A phenylalanine on a short helix stood out among the strands and loops of this site on a Roadblock/LAMTOR2 domain-containing protein from unclassified Deltaproteobacteria. The binder was a nanobody of 114 residues. All structures were models, and computation alone decided whether a change strengthened binding, weakened it or left it alone.

Target sequence: MDQETLRQVHNILHSIVRQGMGRVGFMLNQNGRLIAHVGSSPSFHPQARFSEMTEGEEGENVYMSGIEDRYIVGVVFGELVTMETVRDAVEAARPQLTQVLSPYLPR

Starting nanobody: QVQLVESGGGLVQAEGSLRLSCLVSGDVYGYLYLGWYRQAPGKQREFVARINWAGITEYADSVRGRFTISKDNSKKTLYLQMGSLQPEDTAVYYCRLSNVRSYWGQGTQVTVSS

This is the structural model for those sequences.
């Protein structure tokens, strides 16, 4: 994935985290490899493989949503934030995220 | 709170079949993998099968062609159809959900008699 696309993805993730009141925004490829992330939390280990067990702190939740069966966008958020708030932030950003990723999506 | 509850285990004769189920409940808002693992007495827990969020499956060589993993997202249920069972398939079978965390069920016993 080229540097301009990654920069745009990073900016969109930052917007998702802010609007969703999240702690981490991240994107994975289909194989679970980390493409990009913003923020930090006790449950999020960017060096760890997602296919392996990852132990996190109690009081954190994860929302994950697929993009055209090719990528996953996800948000780590605290117990005081509703899933609906996070979902709404992701869905508001989905058109822009899909447009930025369009060269890498199936037709 | 996330809970995984396995069911469908039991005693079955060699060459028989069983279908395991795993009900996922609680605050789960997506996953990378759902999977089955097993542990026989005196052995380490081993991978059996997993299915990713997009429906792509993977199997251990020892069960390929005999077991089928599937999911029903509307019922929040993971399945393992086990066919051509042999005594060496005897184990406690565990359901696992993986996202940035990993969650395990309590296990269900499968016993295959000759």
């Amino acid at each position: 994935m080229d540097q301009e696309t990654l920069r745009q993805v990073h900016n969109i993730l930052h917007s998702i985290v802010r609007q969703g009141m999240g702690r981490v925004g991240f994107m994975l490829n289909q194989n679970g490899r980390l493409i990009a992330h913003v923020g930090s939390s006790p449950s999020f280990h960017p060096q760890a493989r997602f296919s392996e067990m990852t132990e996190g702190e109690e009081g954190e939740n994860v929302y994950m949503s697929g993009i055209e069966d090719r990528y996953i966008v996800g948000v780590v958020f605290g117990e005081l934030v509703t899933m609906e708030t996070v979902r709404d932030a992701v869905e508001a950003a989905r058109p822009q995220l899909t447009q930025v990723l369009s060269p890498y999506l199936p037709r | 709170q996330v809970q995984l509850v396995e069911s469908g285990g039991g005693l079955v004769q060699a060459e028989g079949s069983l279908r395991l189920s795993c009900l996922v409940s609680g605050d789960v808002y997506g996953y990378l993998y759902l999977g089955w693992y097993r542990q026989a007495p005196g052995k380490q827990r081993e991978f059996v099968a997993r299915i990713n969020w997009a429906g792509i499956t993977e199997y251990a060589d020892s069960v390929r062609g005999r077991f089928t993993i599937s999911k029903d997202n509307s019922k929040k249920t993971l399945y393992l159809q086990m066919g051509s069972l042999q005594p060496e398939d005897t184990a406690v079978y565990y359901c696992r959900l993986s996202n940035v965390r990993s969650y395990w069920g309590q296990g269900t016993q499968v016993t295959v008699s000759s």

Numbering runs sequentially along each chain, without an antibody scheme. In the starting model, the helix phenylalanine, target F50, lay against binder L32 of CDR1 and V100 of CDR3. Binder Y29 met the target strand carrying Y63 and M64, while W53 of CDR2 rested among target Q30, G66 and D69 to I72. Every change below was made to the binder and compared with the baseline, the best design up to that point.

## Trial 1: Y29→A/Y31→E

Predicted binding after Y29→A/Y31→E deteriorated sharply, and no reliable complex emerged. In CDR1, Y29 had packed against target Y63, F77 and M83 and shared a backbone hydrogen bond with M64, which Y31 only grazed. Removing a ring and placing a charge near this nonpolar surface could both have contributed.

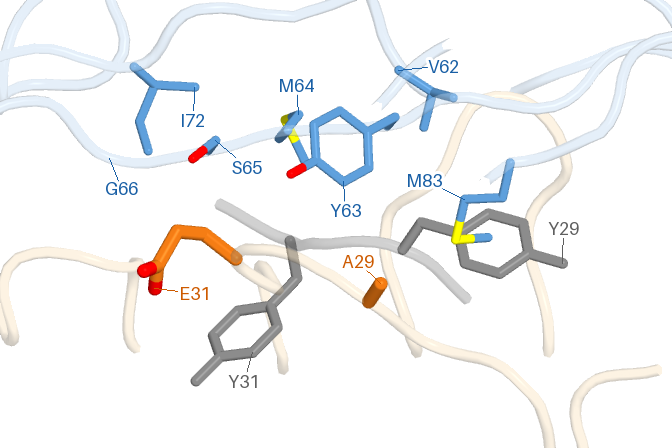
Y29→A/Y31→E near target Y63, M64 and M83, with old side chains gray, new ones orange and target residues blue. Only one of the repeated predictions is pictured each time, with dashes for its possible hydrogen bonds; the text goes by what most predictions agree on, which may be fewer bonds.

## Trial 2: A54→G/V100→F

A54→G/V100→F appeared to impair modelled binding. V100 had touched target F26, S43, F44, F50 and V62. The phenylalanine kept F44 and V62, reached M53 and M64, and made a backbone hydrogen bond with G56. However, the pose shifted, and binder Y29 lost its bond to target M64. In CDR2, G54 still brushed target Q30 but no longer D69. Neither change could be blamed alone.

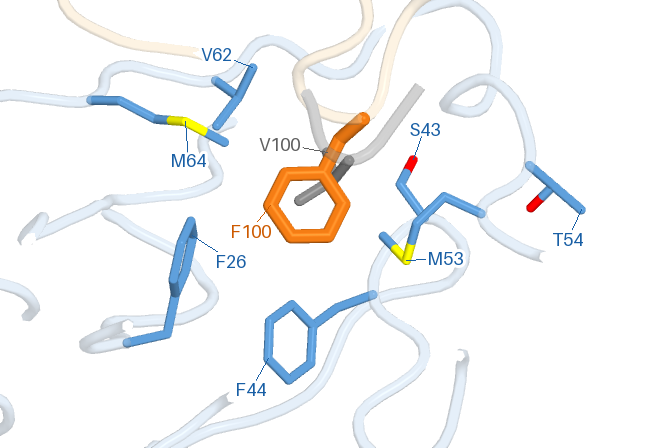
V100→F among target F44, M53, V62 and M64.

## Trial 3: L32→F/R50→Y

With L32→F/R50→Y introduced, binding was expected to weaken greatly. L32 had sat against target G32 and F50, while binder R50 in CDR2 had only skimmed target S51. The variant could not be placed with confidence. A rigid ring may have crowded the leucine's space, though the tyrosine was not tested separately.

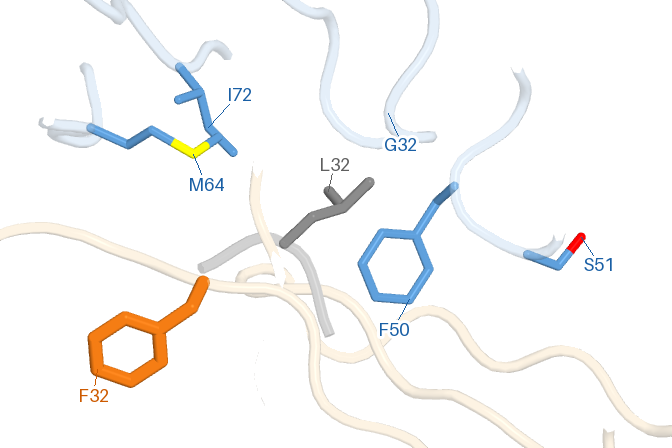
L32→F beside target G32, F50 and I72.

## Trial 4: Y31→V/Y33→Q

Computed binding fell steeply after Y31→V/Y33→Q, leaving no dependable pose. These CDR1 tyrosines had made modest contacts, Y31 lightly with target M64 and Y33 with S51. That hardly explained so large a loss; the rings may also have supported the loop's shape.

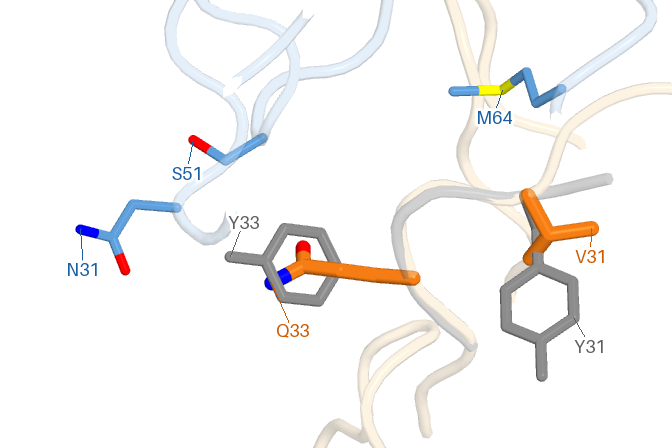
Y31→V/Y33→Q overlaid on the baseline pose, near target N31, S51 and M64.

## Trial 5: N99→I/R101→L

N99→I/R101→L appeared to damage predicted binding severely, and the binder's position became uncertain. In CDR3, N99 had lightly touched target F50, V62 and M64, and R101 had hydrogen-bonded to the backbone of E57 and E60. A leucine side chain cannot donate such bonds and probably suited this acidic stretch poorly.

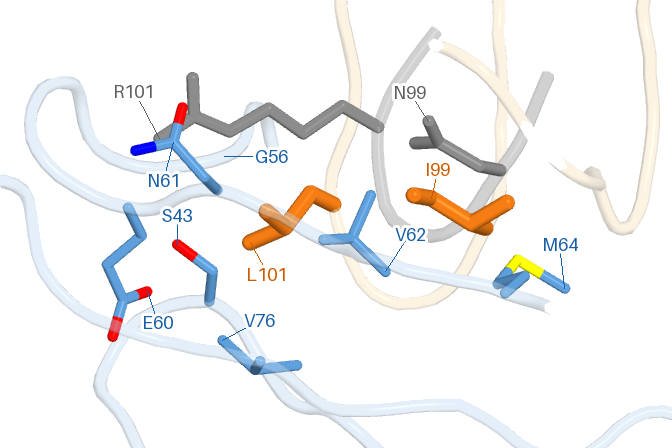
N99→I/R101→L near target G56, E60, V62 and M64.

## Trial 6: Y29→R/R96→K

Once Y29→R/R96→K was introduced, binding was predicted to be much weaker, with no trustworthy arrangement of the chains. The first change put a charge where tyrosine had met target Y63, F77 and M83. The second shortened a CDR3 residue at the fringe of target S51, E52 and M53. Their effects were not separated.

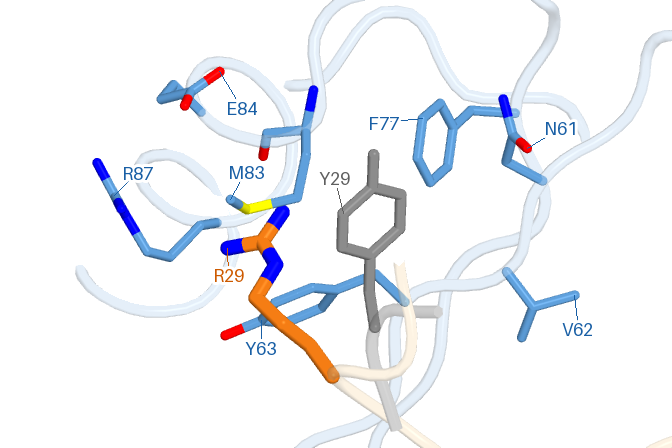
Y29→R overlaid on the baseline pose, near target Y63, F77 and M83.

## Trial 7: L32→S/R101→H

Modelled binding after L32→S/R101→H deteriorated heavily, and no convincing complex formed. Serine offered little to replace the leucine's packing on target G32 and F50. Histidine, shorter than arginine and mostly uncharged, may have failed to reach the backbone of target E57 and E60.

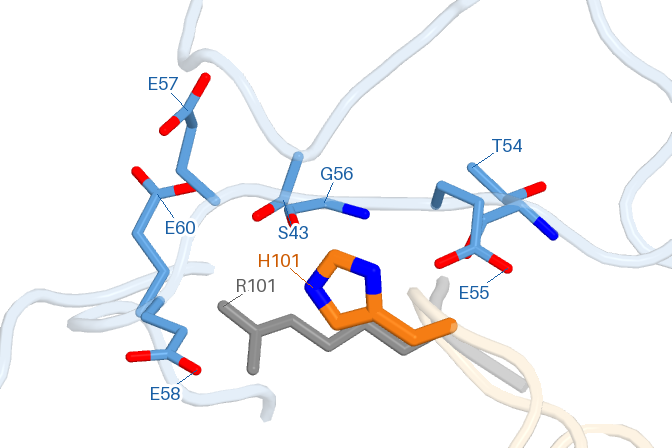
R101→H overlaid on the baseline pose, near target G56, E57 and E60.

## Trial 8: Y29→F/R101→S

Y29→F/R101→S appeared to impair computed binding greatly, giving no reliable pose. Phenylalanine preserved the ring that had faced target Y63, F77 and M83, whereas serine gave up the charge and reach of R101 near E57 and E60. Serine seemed the likelier cause, but the missing tyrosine hydroxyl could not be excluded.

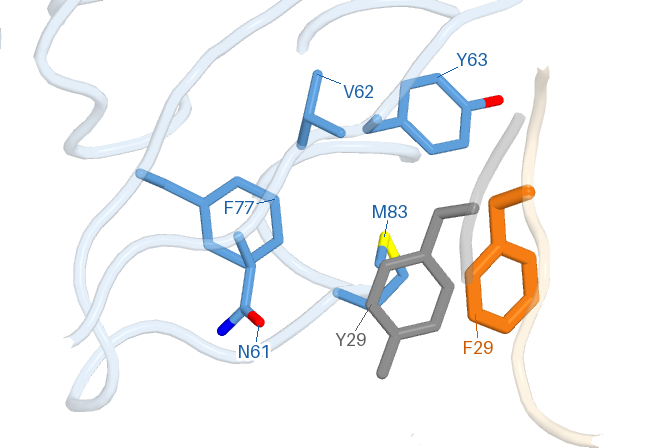
Y29→F beside target Y63, F77 and M83.

## Trial 9: Y29→P/W53→F

With Y29→P/W53→F in the binder, binding was predicted to improve. P29 gave up target Y63 and F77 but kept M83 and the backbone bond with M64. F53 held the tryptophan's contacts with target Q30 and D69 to I72, losing only G66.

Nearby, binder D27 gained packing on target M83 and a salt bridge with R87, and binder A54 settled against target D69, although contacts with target F26 and S51 loosened. Proline may have stiffened CDR1 helpfully, but the credit belonged to the pair. Both changes entered the baseline.

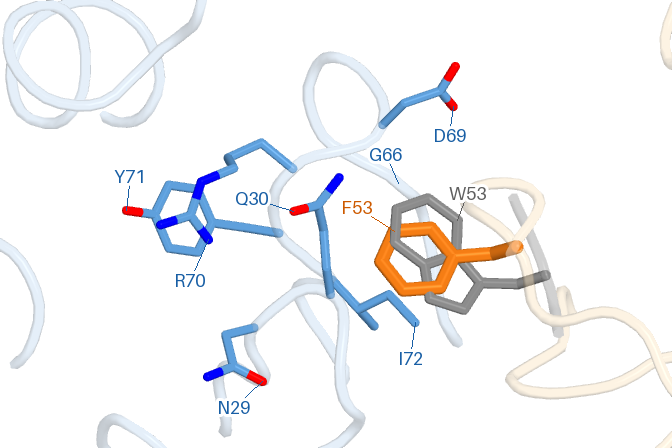
W53→F among target Q30, D69, R70, Y71 and I72.

## Trial 10: F53→Y/R101→L

Predicted binding dropped far below the new baseline after F53→Y/R101→L, and the pose was undetermined. Tyrosine added a hydroxyl to the ring lying against target Q30 and D69 to I72. R101 had only skirted target E55 to E57, E60 and N61 in this baseline, so any cost of leucine may have come from losing the positive charge.

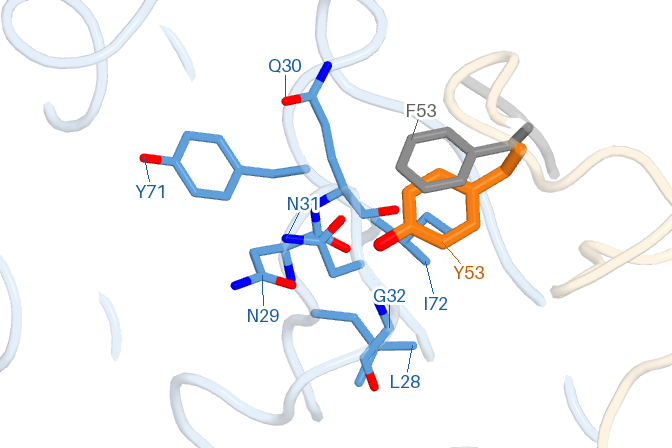
F53→Y overlaid on the baseline pose, near target Q30, Y71 and I72.

## Trial 11: P29→V

P29→V appeared to weaken modelled binding substantially. Valine only brushed target V62, M64 and M83, without the backbone bond to M64. The salt bridge from binder D27 to target R87 disappeared, as did a hydrogen bond from binder N99 to the target V62 backbone. Extra packing by binder F53 and V100 did not compensate. Since the two residues are similar in size, proline's backbone geometry probably mattered more than its bulk.

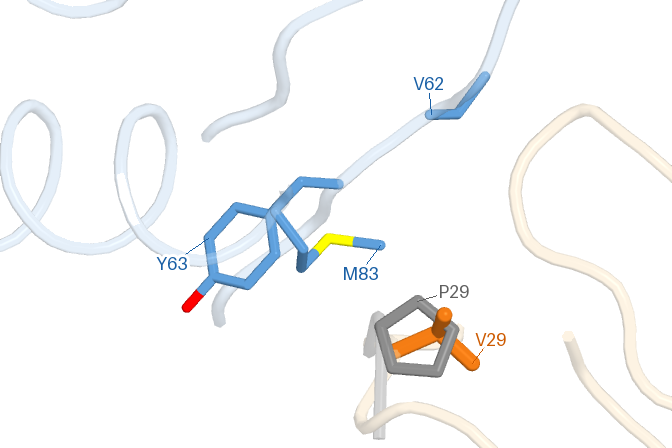
P29→V near target V62, Y63 and M83.

## Trial 12: V100→Y

When V100→Y was introduced, binding was expected to strengthen. Valine had packed on target F50 and V62. Tyrosine spread across F26, F44, F50, M53 and M64 and added a backbone hydrogen bond with G56. Binder Y33, F53 and N99 also gained packing, on target F50, G66 and V62 respectively.

Fuller coverage of this aromatic and methionine-rich patch plausibly helped. The similar phenylalanine in trial 2 had come with another change and a different baseline. Y100 was carried forward.

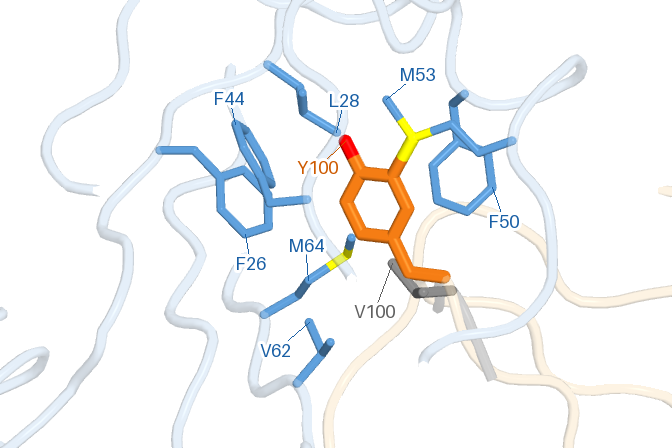
V100→Y among target F26, F44, F50, M53 and M64.

## Trial 13: F53→W/Y100→V

Computed binding deteriorated markedly after F53→W/Y100→V, which restored two starting residues. W53 lacked the contact with target G66, and V100 lost F44, M64 and the G56 bond while picking up S43 and V62. Binder L32, Y33 and A54 also lost packing. Trial 12 suggested that valine explained part of the drop; the tryptophan's share was unresolved.

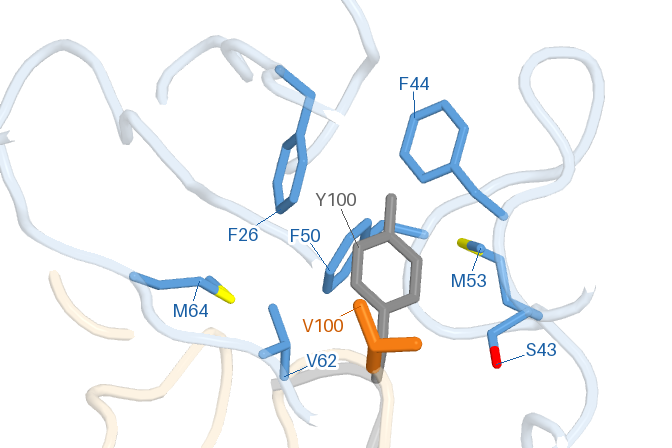
Y100→V among target F26, F44, F50, M53 and V62.

## Trial 14: L32→I/Y100→V

L32→I/Y100→V appeared to reduce predicted binding greatly. I32 retained target G32, F50 and I72 and added L28 and M64. V100 bonded to the target backbone at M53 instead of G56, and binder N99 lost its bond to target V62. Broader contact at position 32 did not rescue the valine, and isoleucine may have carried a cost of its own.

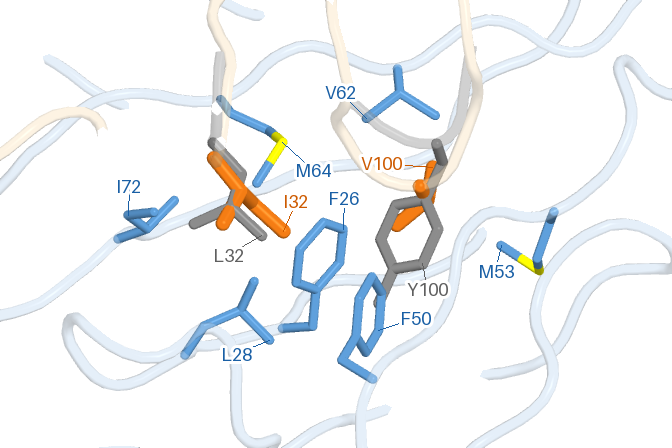
L32→I/Y100→V near target L28, F50, M53 and I72.

## Trial 15: P29→S/L32→Y

With P29→S/L32→Y in place, binding was expected to weaken drastically, and no credible pose remained. Serine removed the proline's rigidity beside target M64 and M83. Tyrosine brought a large, polar-tipped ring to the leucine's spot among target G32, F50 and I72. Either could have unsettled CDR1.

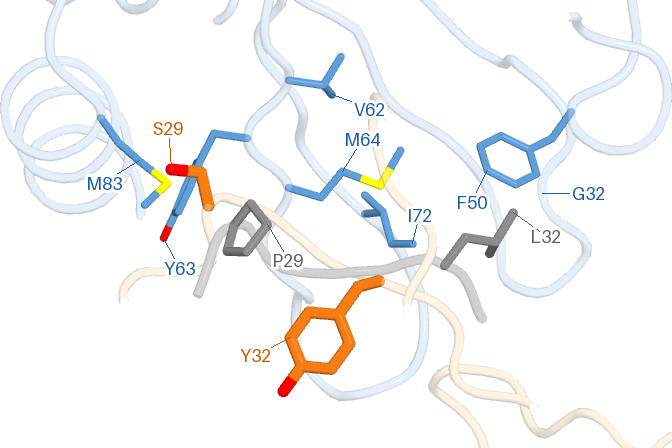
P29→S/L32→Y overlaid on the baseline pose, near target F50, M64 and M83.

## Trial 16: F53→R

Modelled binding collapsed after F53→R, with no confidently placed binder. Phenylalanine had lain against target Q30, G66 and D69 to I72. Although D69 offered an opposite charge, R70 was also close, and this surface apparently preferred an uncharged ring to a flexible cation.

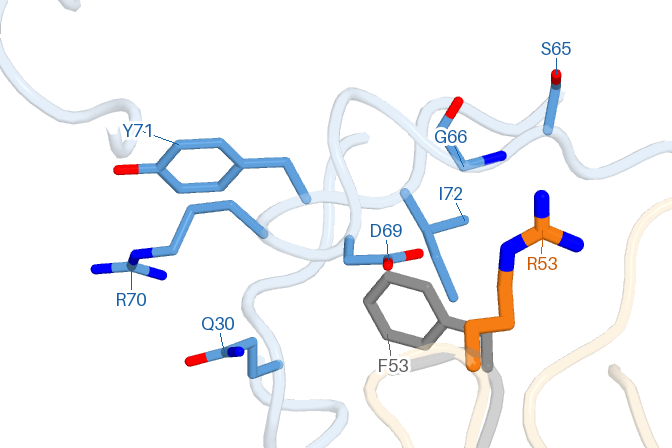
F53→R overlaid on the baseline pose, near target Q30, D69, R70 and I72.

## Trial 17: A54→H

A54→H appeared to impair computed binding severely and left the pose unresolved. The alanine had nestled against target Q30 and D69. As this was the only change, the likeliest reading was that an imidazole ring did not fit where a methyl group had.

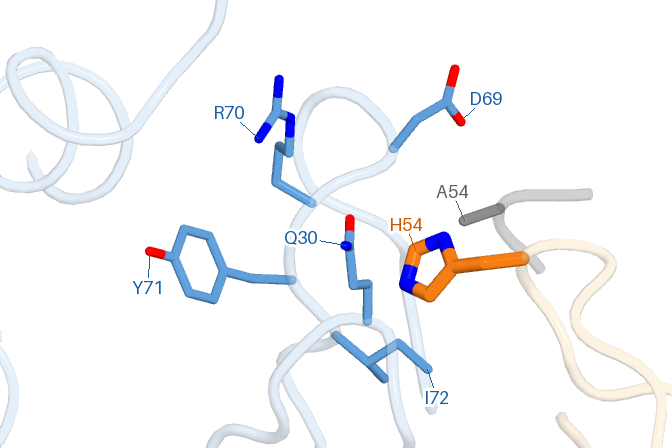
A54→H beside target Q30, D69 and R70.

## Trial 18: N52→L/F53→V

After N52→L/F53→V was introduced, binding was predicted to be far weaker, without a dependable complex. N52 in CDR2 had hydrogen-bonded to the backbone of target Q30, which a leucine side chain cannot do. Valine was probably too short to span target Q30 and D69 to I72 as the ring had.

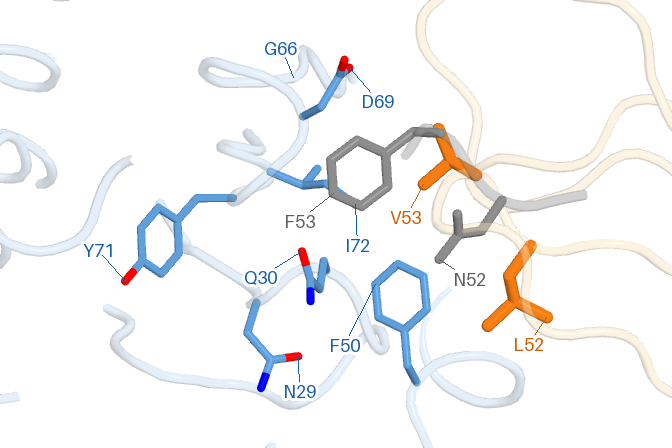
N52→L/F53→V near target Q30, D69, Y71 and I72.

## Trial 19: Y100→L/R101→K

Predicted binding improved after Y100→L/R101→K. L100 gave up target F26, F44 and M64, kept F50, M53 and the G56 backbone bond, and added V62. K101 preserved the arginine's hydrogen bond to the target E60 backbone, while binder Y33 lost its packing on target F50. The contacts did not readily explain the gain, and neither change was tested alone. Both were kept.

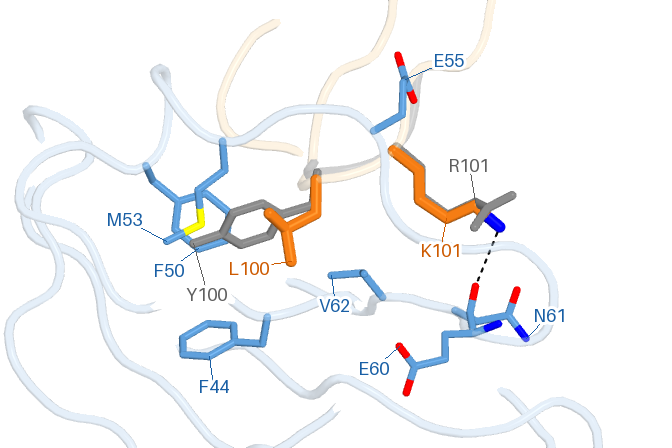
Y100→L/R101→K near target F50, M53, E60 and V62.

## The final design and the target's preferences

The best design came from trial 19 and carried Y29→P/W53→F/V100→L/R101→K relative to the start. Its predicted binding was far better than the starting nanobody's, and its interface was modelled with confidence.

Final sequence: QVQLVESGGGLVQAEGSLRLSCLVSGDVPGYLYLGWYRQAPGKQREFVARINFAGITEYADSVRGRFTISKDNSKKTLYLQMGSLQPEDTAVYYCRLSNLKSYWGQGTQVTVSS

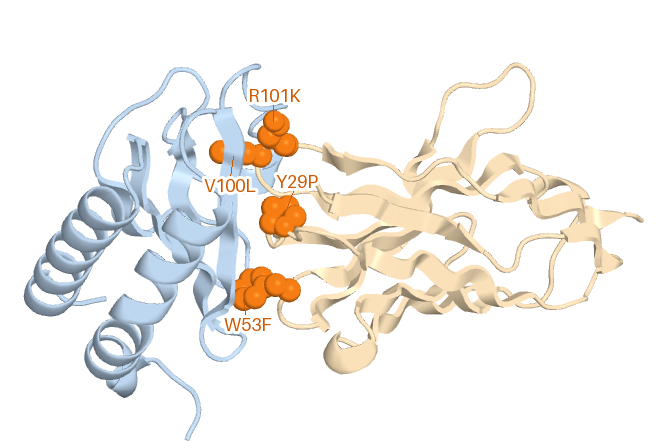
The final complex, with the target pale blue, the binder pale orange and side chains that differ from the start as orange spheres.

In CDR1, the predictions favored proline at 29, with its backbone bonded to target M64, alongside D27 paired with target R87 and leucine at 32 against target F50 and I72. In CDR2, they favored N52 bonded to target Q30, phenylalanine at 53 across target Q30 and D69 to I72, and a small alanine at 54. In CDR3, they favored N99 bonded to target V62, leucine or tyrosine at 100 on target F50 and M53, and a long, positive side chain at 101 near target E60.

The clearest changes to avoid were valine at 29, arginine at 53 and histidine at 54, each predicted to be very costly alone. Valine at 100 also trailed tyrosine. Replacing L32 or losing the charge at 101 always accompanied much weaker predicted binding, though only in paired changes, so those warnings were less certain.